Side-chain swaps in a minibinder against a SNAP25-like protein homolog

The target is 4-nitrophenylphosphatase domain and non-neuronal SNAP25-like protein homolog 1 (C. elegans), isoform CRA_c.

Target sequence: MRTTPARLWATGTRGTGSRTRQEYLEFRKERSKMLLSRRNQLLLEFSFWNEPQPRAGPNIYELRTYKLKPGTMIEWGNNWARAIKYRQENQEAVGGFFSQIGELYVVHHLWAYKDLQSREETRNAAWRKRGWDENVYYTVPLVRHMESRIMIPLKISPLQ

Starting minibinder: MKVSEFIELLEKRLKELQKNKKYIKNIYLLGKYVVQDDDGSIIIIYVLIPKPKNFDFDFDFDV

Computed backbone of the complex, before any changes:
């Protein structure tokens, strides 16, 4: 018989059992002192995207979030599946994800760049490729809202 | 607490969650944390991790 988390933290072994649970509870308490908001999403990865892989830095990252019109996820995926190859030449494509639970019709694409100048250059170059410009023209109308966030990695992130 | 101290706390937690975990392929957890320090500065932190195979959603996902 195995209970859920409490049993996994039995004392005396490799930080498991009640010590791990105690450490988690203390983490939550300390975190709550500074936290204005927290949101968690469960995502599936698009099969036509790369799996995120560790990489050396220095890189910056861009999370592009698209909130699609209901009913358009398959059309979005079909267009991107045909077009993702035009953005994989510079190894900038890190991963693509979509929600199945919670807020529906949400897509996240994660990109890596050396810097903002490199981001501008690779994105401009993509527009000169016929399949890429078609993908943009066919997918932009499916979007209700889009957002770009530039990020720097935390020191322990496998993505550097 | 300062942002740097919050980041250290988060990094310790992330290392703990990564220990010896089996992950479900193609499923990810994305967390967004909006944090304010003592000076009123605001930072947004995103955490993207593969879903651990045997996790309690409220416990393990609450990074």
């Amino acid at each position: 018989m195995r209970t859920t988390p409490a049993r996994l933290w039995a004392t005396g072994t490799r930080g498991t059992g009640s010590r791990t649970r105690q450490e988690y509870l203390e983490f939550r308490k300390e975190r709550s002192k500074m936290l204005l908001s927290r949101r968690n999403q469960l995502l599936l990865e698009f099969s036509f995207w790369n799996e995120p892989q560790p990489r050396a830095g220095p890189n910056i990252y861009e999370l592009r979030t698209y909130k699609l019109k209901p009913g358009t996820m398959i059309e979005w995926g079909n267009n991107w599946a045909r077009a993702i190859k035009y953005r994989q030449e510079n190894q900038e494509a890190v991963g693509g994800f979509f929600s199945q639970i919670g807020e529906l019709y949400v897509v996240h694409h994660l990109w890596a760049y050396k810097d903002l100048q490199s981001r501008e250059e690779t994105r401009n170059a993509a527009w000169r490729k016929r399949g890429w410009d078609e993908n943009v023209y066919y997918t932009v109308p499916l979007v209700r809202h889009m957002e770009s966030r530039i990020m720097i990695p935390l020191k322990i992130s496998p993505l550097q | 607490m300062k942002v740097s101290e919050f980041i250290e706390l988060l990094e310790k937690r992330l290392k703990e969650l990564q220990k010896n975990k089996k992950y479900i392929k193609n499923i990810y957890l994305l967390g967004k944390y909006v944090v304010q320090d003592d000076d009123g500065s605001i930072i947004i932190i995103y955490v993207l991790i593969p879903k651990p195979k045997n996790f309690d959603f409220d416990f393990d996902f609450d990074v």

All structures and binding changes here are computational predictions, not experimental observations.

What does K2D+E16K+L29F do to the starting design, our first incumbent? Predicted affinity holds about level, so the swaps are dropped. On the binder's helix, Lys16 turns a repulsion from target Glu23 into a salt bridge, with no net benefit in this company. Binder residue 2 still only grazes target Met34, and Phe29 rests on target Leu42 as leucine did.

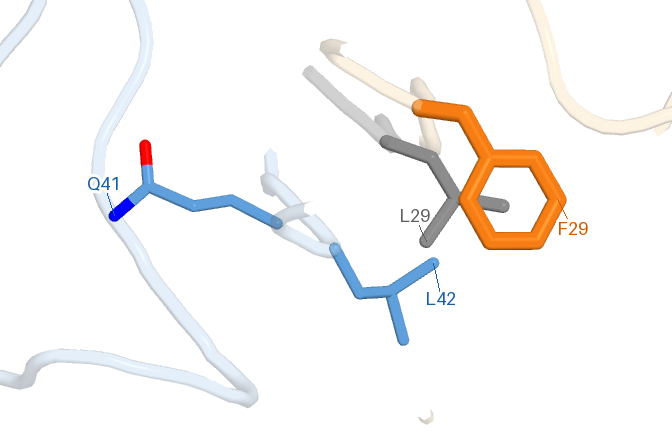
L29F beside target Gln41 and Leu42, with the old side chain gray, the new one orange and target residues blue. These views use one predicted model apiece and draw its polar contacts as dashes; only those that persist from model to model count as bonds in the text.

How about E16K+V63I? The pair is predicted to be harmless but no improvement, and the incumbent stays. The bridge to target Glu23 forms again, and the binder's previously unengaged last residue makes a backbone hydrogen bond to target Arg31. Added contacts need not mean a better design.

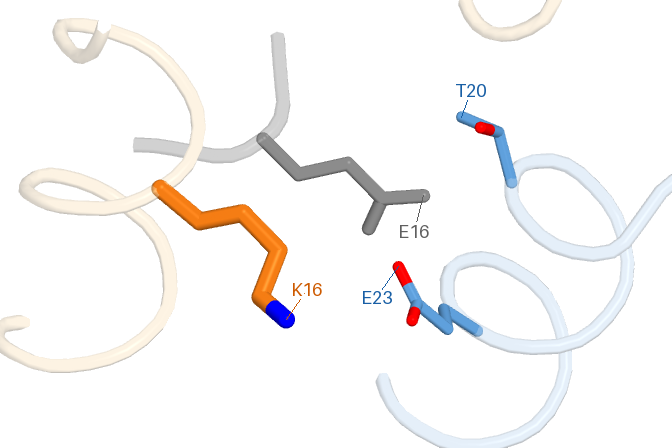
E16K with target Thr20 and Glu23.

What follows from Y28L+Y46M+L48V, in the binder's strands? The modelled interface deteriorates sharply, leaving no reliable binding arrangement. In the incumbent, Tyr28 and Leu48 meet target Phe97, while Tyr46 covers target Leu63, Arg149 and Met151. Shrinking them together may leave this largely hydrophobic surface underfilled.

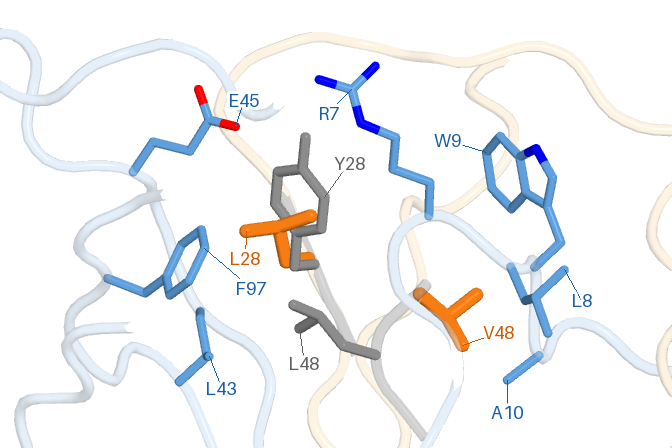
Y28L+L48V near target Trp9, Leu43, Glu45 and Phe97.

Does the target welcome the aromatics of R13W+D62Y? They are expected to hurt badly, and the variant cannot be placed with confidence. Binder Arg13 had lain against target Tyr24 and Phe27, and Asp62 had formed salt bridges with target Arg31 and Arg38. Lost charge pairing or added bulk could be responsible.

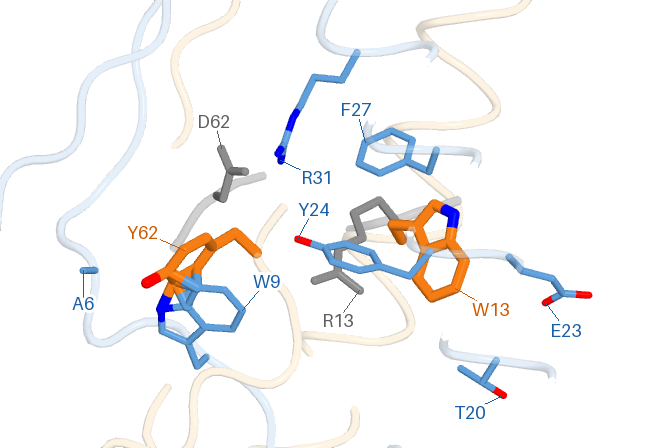
R13W+D62Y among target Glu23, Tyr24, Phe27 and Arg31.

And L9R+R13E+Q36W? Predicted affinity falls steeply, with no trustworthy pose to inspect. Binder Leu9 and Arg13 had both leaned on target Phe27, and Gln36 on target Leu36. Altered charges around that phenyl ring may be unwelcome, though the tryptophan could also contribute.

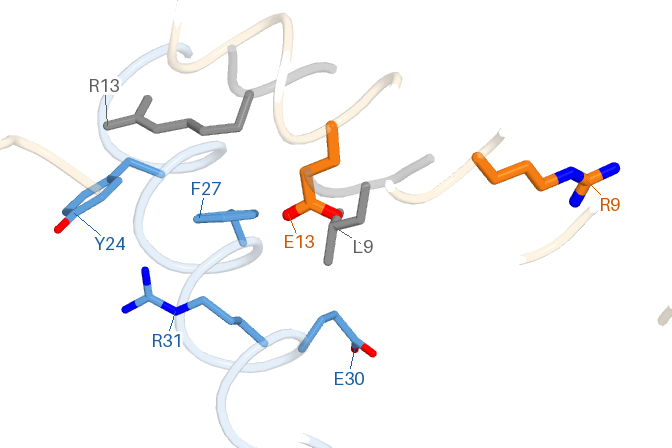
R13E+L9R, overlaid on the incumbent's pose, near target Tyr24, Phe27, Glu30 and Arg31.

What if isoleucines become charged, in I7E+I42K? The modelled interface is about as good as before, and the incumbent stands. Binder Glu7 still touches target Leu154 and adds a salt bridge to target Arg7, while Lys42 still touches target Leu36. Their carbon stems probably substitute for some of the isoleucines' packing.

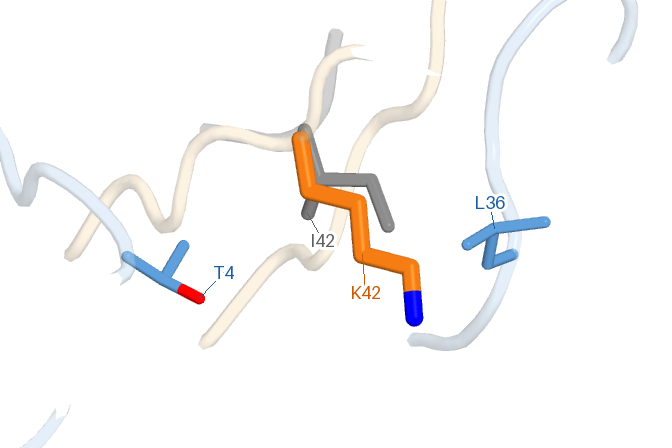
I42K with target Thr4 and Leu36.

How does L9E+L10Y+K32P fare? It is predicted to be very harmful, and no dependable complex emerges. Binder Lys32 had paired its backbone with target Arg39, and proline, lacking an amide hydrogen, suits such strand pairing poorly. The helix swaps also put polar groups near target Phe27, so the blame may be shared.

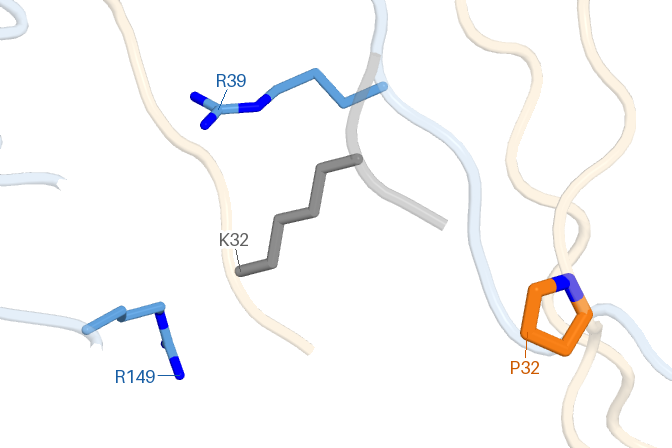
K32P, overlaid on the incumbent's pose, beside target Arg39 and Arg149.

What would you expect from F6N+Y28V? Predicted affinity falls. Binder Phe6 had nestled against target Arg31 and Met34, whereas Asn6 finds no lasting partner. Binder Val28 keeps the backbone bond to target Leu43 and still reaches Phe97, but loses Pro52. Either ring may supply coverage that a smaller side chain cannot.

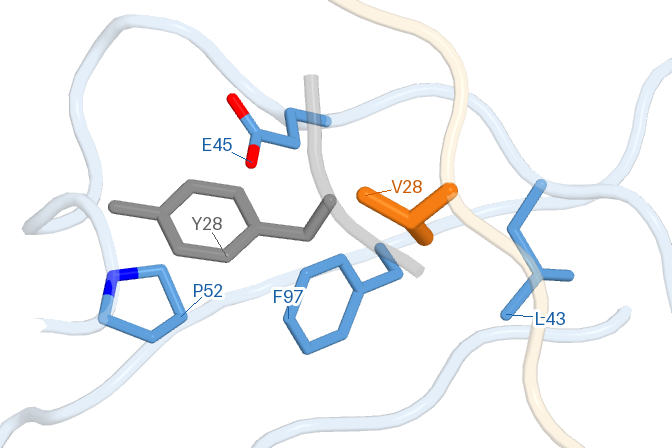
Y28V amid target Leu43, Glu45, Pro52 and Phe97.

Where does L14F+L48I leave us? Predicted affinity is essentially unchanged, and neither swap is kept. Binder residue 14 trades target Ile156 for Trp9, while residue 48 trades packing against target Phe97 for backbone bonds with Trp9 and Thr11. Gains and losses may cancel.

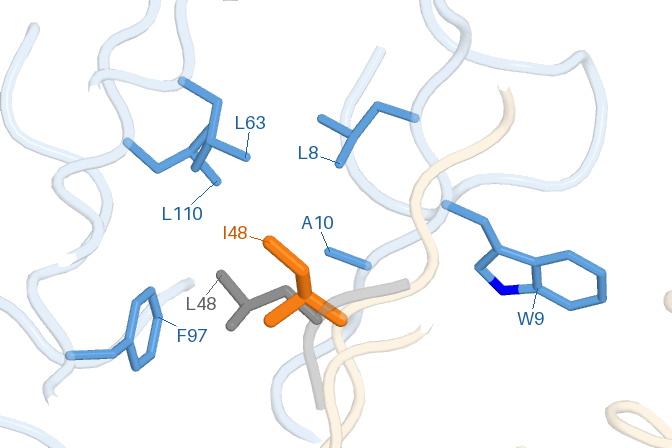
L48I near target Trp9, Leu63, Phe97 and Leu110.

What about L9I+E11M+L48V? This variant is expected to hurt. Binder Ile9 retains target Phe27 but loses Glu30, and Met11 lacks glutamate's hydrogen bond to the backbone of target Lys155. The shorter Val48 scarcely reaches target Phe97. Any of these losses could matter.

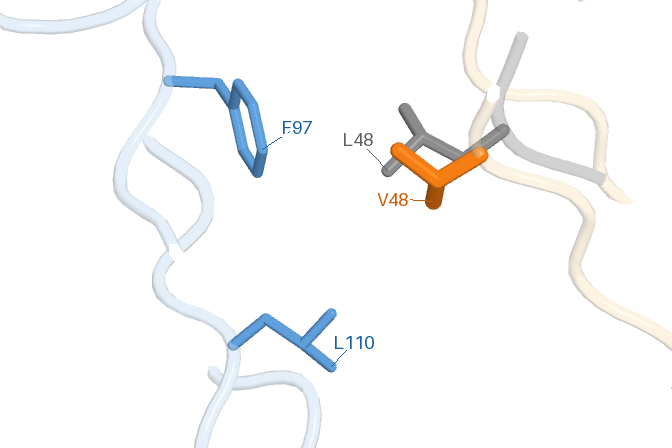
L48V with target Phe97 and Leu110.

What happens with I44T+Y46I, on the binder's second strand? The modelled interface improves, and this variant becomes the incumbent. Where Ile44 only brushed target Arg149, Thr44 sits against it and Ala6 and bonds to the backbone of target Arg7. Binder Ile46 gives up target Leu63 and Arg149, keeps Met151, and gains backbone bonds with Arg7 and Trp9. Beta-branched residues favor strands, which may help pairing with the target's N-terminal stretch, though neither swap is tested alone.

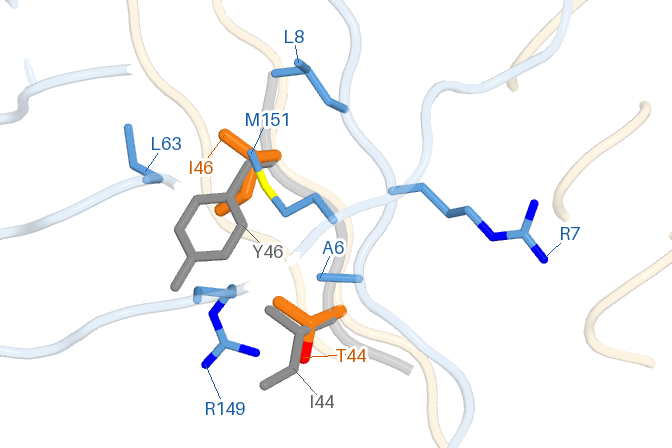
I44T+Y46I near target Ala6, Arg7, Leu63, Arg149 and Met151.

How does M1Y+L17H compare with this new incumbent? It is predicted to be harmful. Binder Tyr1 stays on target Met34 and hydrogen-bonds to Glu30, but His17 loses leucine's contact with target Arg14. Binder Phe6 and Leu10 also leave target Phe27, suggesting a less well seated helix.

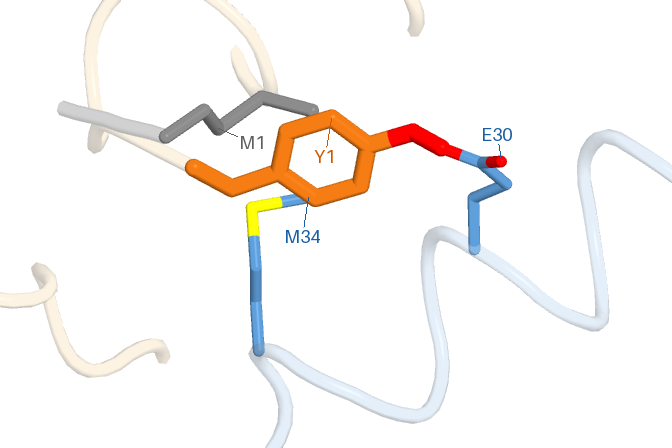
M1Y beside target Glu30 and Met34.

What comes of E11K+K32Y+P50K? Predicted affinity falls a long way, and the binder shifts position. Its Tyr32 removes a repulsion from target Arg149, and Lys50 exchanges proline's contact with target Thr11 for a salt bridge to Glu51. Yet Lys11 loses the hydrogen bond to target Lys155. That loss, or the shift, may outweigh the local gains.

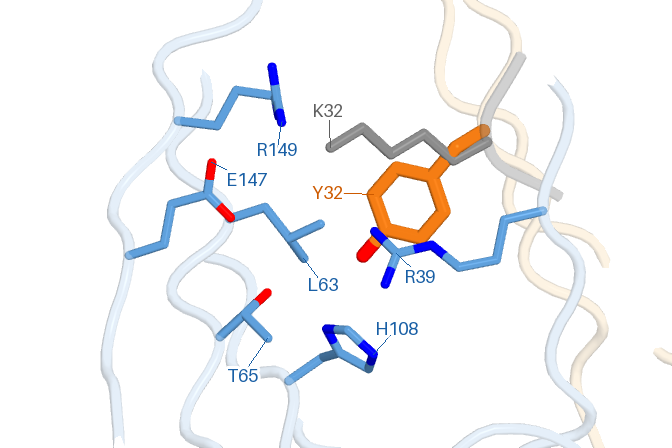
K32Y among target Arg39, His108, Glu147 and Arg149.

Suppose we try L14K+L30R+K32R? The modelled interface deteriorates severely. The swapped residues keep their partners, so the contacts do not readily explain it. One possibility is the cost of burying charge where leucines sat, with binder Lys14 against target Trp9 and Ile156, and Arg30 against target Leu43 and His108.

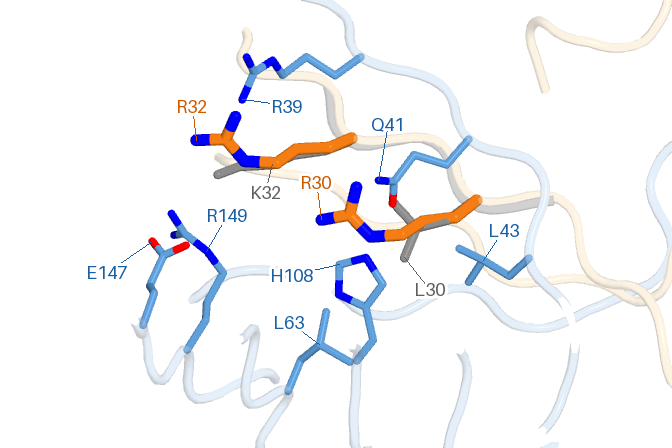
L30R+K32R near target Arg39, Leu43, His108 and Arg149.

And what of E16K+L17I+V63I? Predicted affinity rises, and all three swaps join the incumbent. Binder Lys16 again replaces repulsion with a bridge to target Glu23, Ile17 lets go of target Arg14, and Ile63 remains peripheral. Elsewhere, binder Asp58 gains a salt bridge to target Arg21, and Asp62 a hydrogen bond to target Tyr24. Since E16K+V63I made no difference earlier, the benefit may depend on L17I or on the altered second strand.

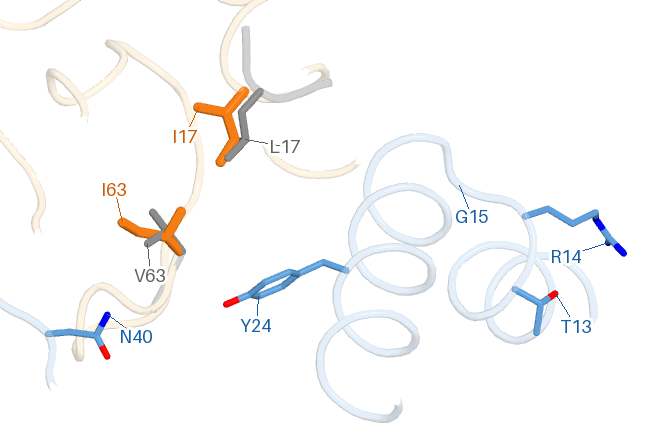
L17I+V63I with target Arg14, Tyr24 and Asn40.

Which way does E11S+L29M+K51R go? It is expected to hurt greatly. Binder Ser11 loses the bond to target Lys155, perhaps for lack of reach, and Gln18 loses its bond to target Ile156. Binder Met29 and Arg51 only skim target Leu42, which their predecessors pressed against, so both helix and strand seem to loosen.

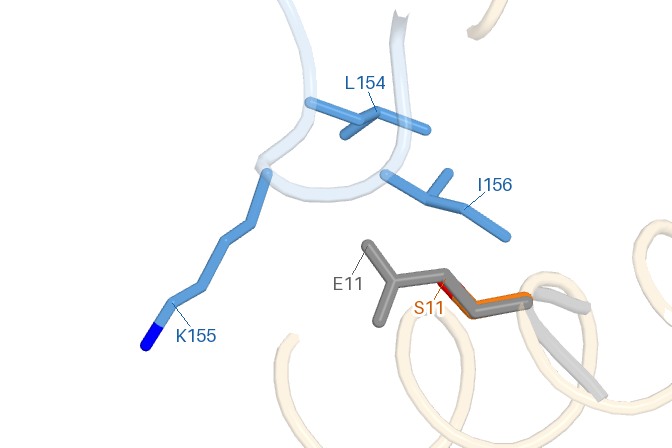
E11S beside target Leu154, Lys155 and Ile156.

What does L9Y+Q36E bring? Predicted affinity falls, and the incumbent stays. Binder Tyr9 keeps target Phe27 but loses Glu30, while Glu36 preserves glutamine's contacts with target Met34 and Leu36. Binder Asp58 also loses its bridge to target Arg21. A poorer fit at position 9 is plausible, but the new charge cannot be excluded.

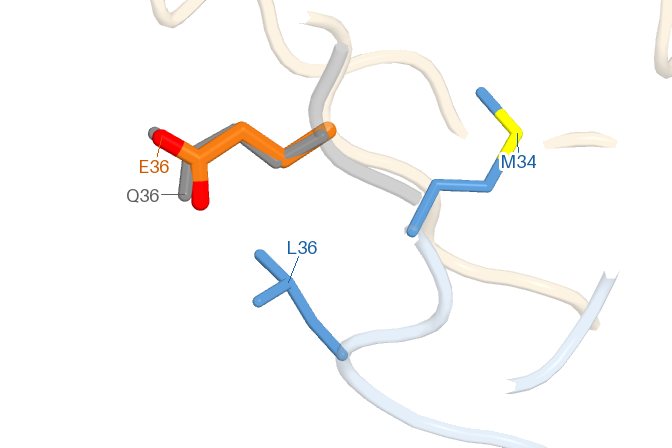
Q36E with target Met34 and Leu36.

The best design overall carries E16K+L17I+I44T+Y46I+V63I and is predicted to bind far better than the start: MKVSEFIELLEKRLKKIQKNKKYIKNIYLLGKYVVQDDDGSIITIIVLIPKPKNFDFDFDFDI

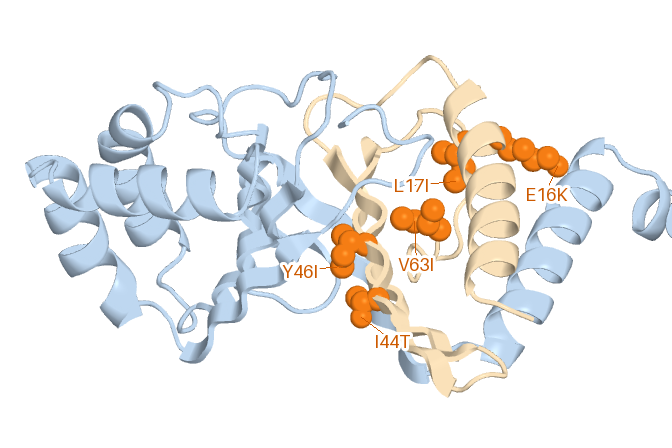
The final complex, with the target pale blue, the binder pale orange and side chains that differ from the start as orange spheres.

So what does this target want? The predictions favor a binder strand, around positions 26 to 36, whose backbone pairs along target Met34 to Glu45. They favor large uncharged side chains nearby: binder Tyr28 and Leu48 on target Phe97, Leu29 on target Leu42, and Leu30 on target Leu43. On the second strand they prefer Thr44 and Ile46 together, beside target Arg149 and Met151, although that pair's bonds to the target's N-terminal stretch do not persist in the final model.

On the binder's helix, the favored design has hydrophobic Phe6, Leu9 and Leu10, along with Arg13, around target Phe27. Its Glu11 accepts a hydrogen bond from the backbone of target Lys155, and Lys16 faces target Glu23, a pairing that accompanies a gain only in combination. Its tail offers aspartates to target Arg21, Arg28, Arg31 and Arg38.

The predictions argue against proline in the paired strand, shrinking the side chains over target Phe97, replacing binder Leu9 or Glu11, and putting positive charge at binder positions 14 and 30. Each warning is an inference from swaps made together.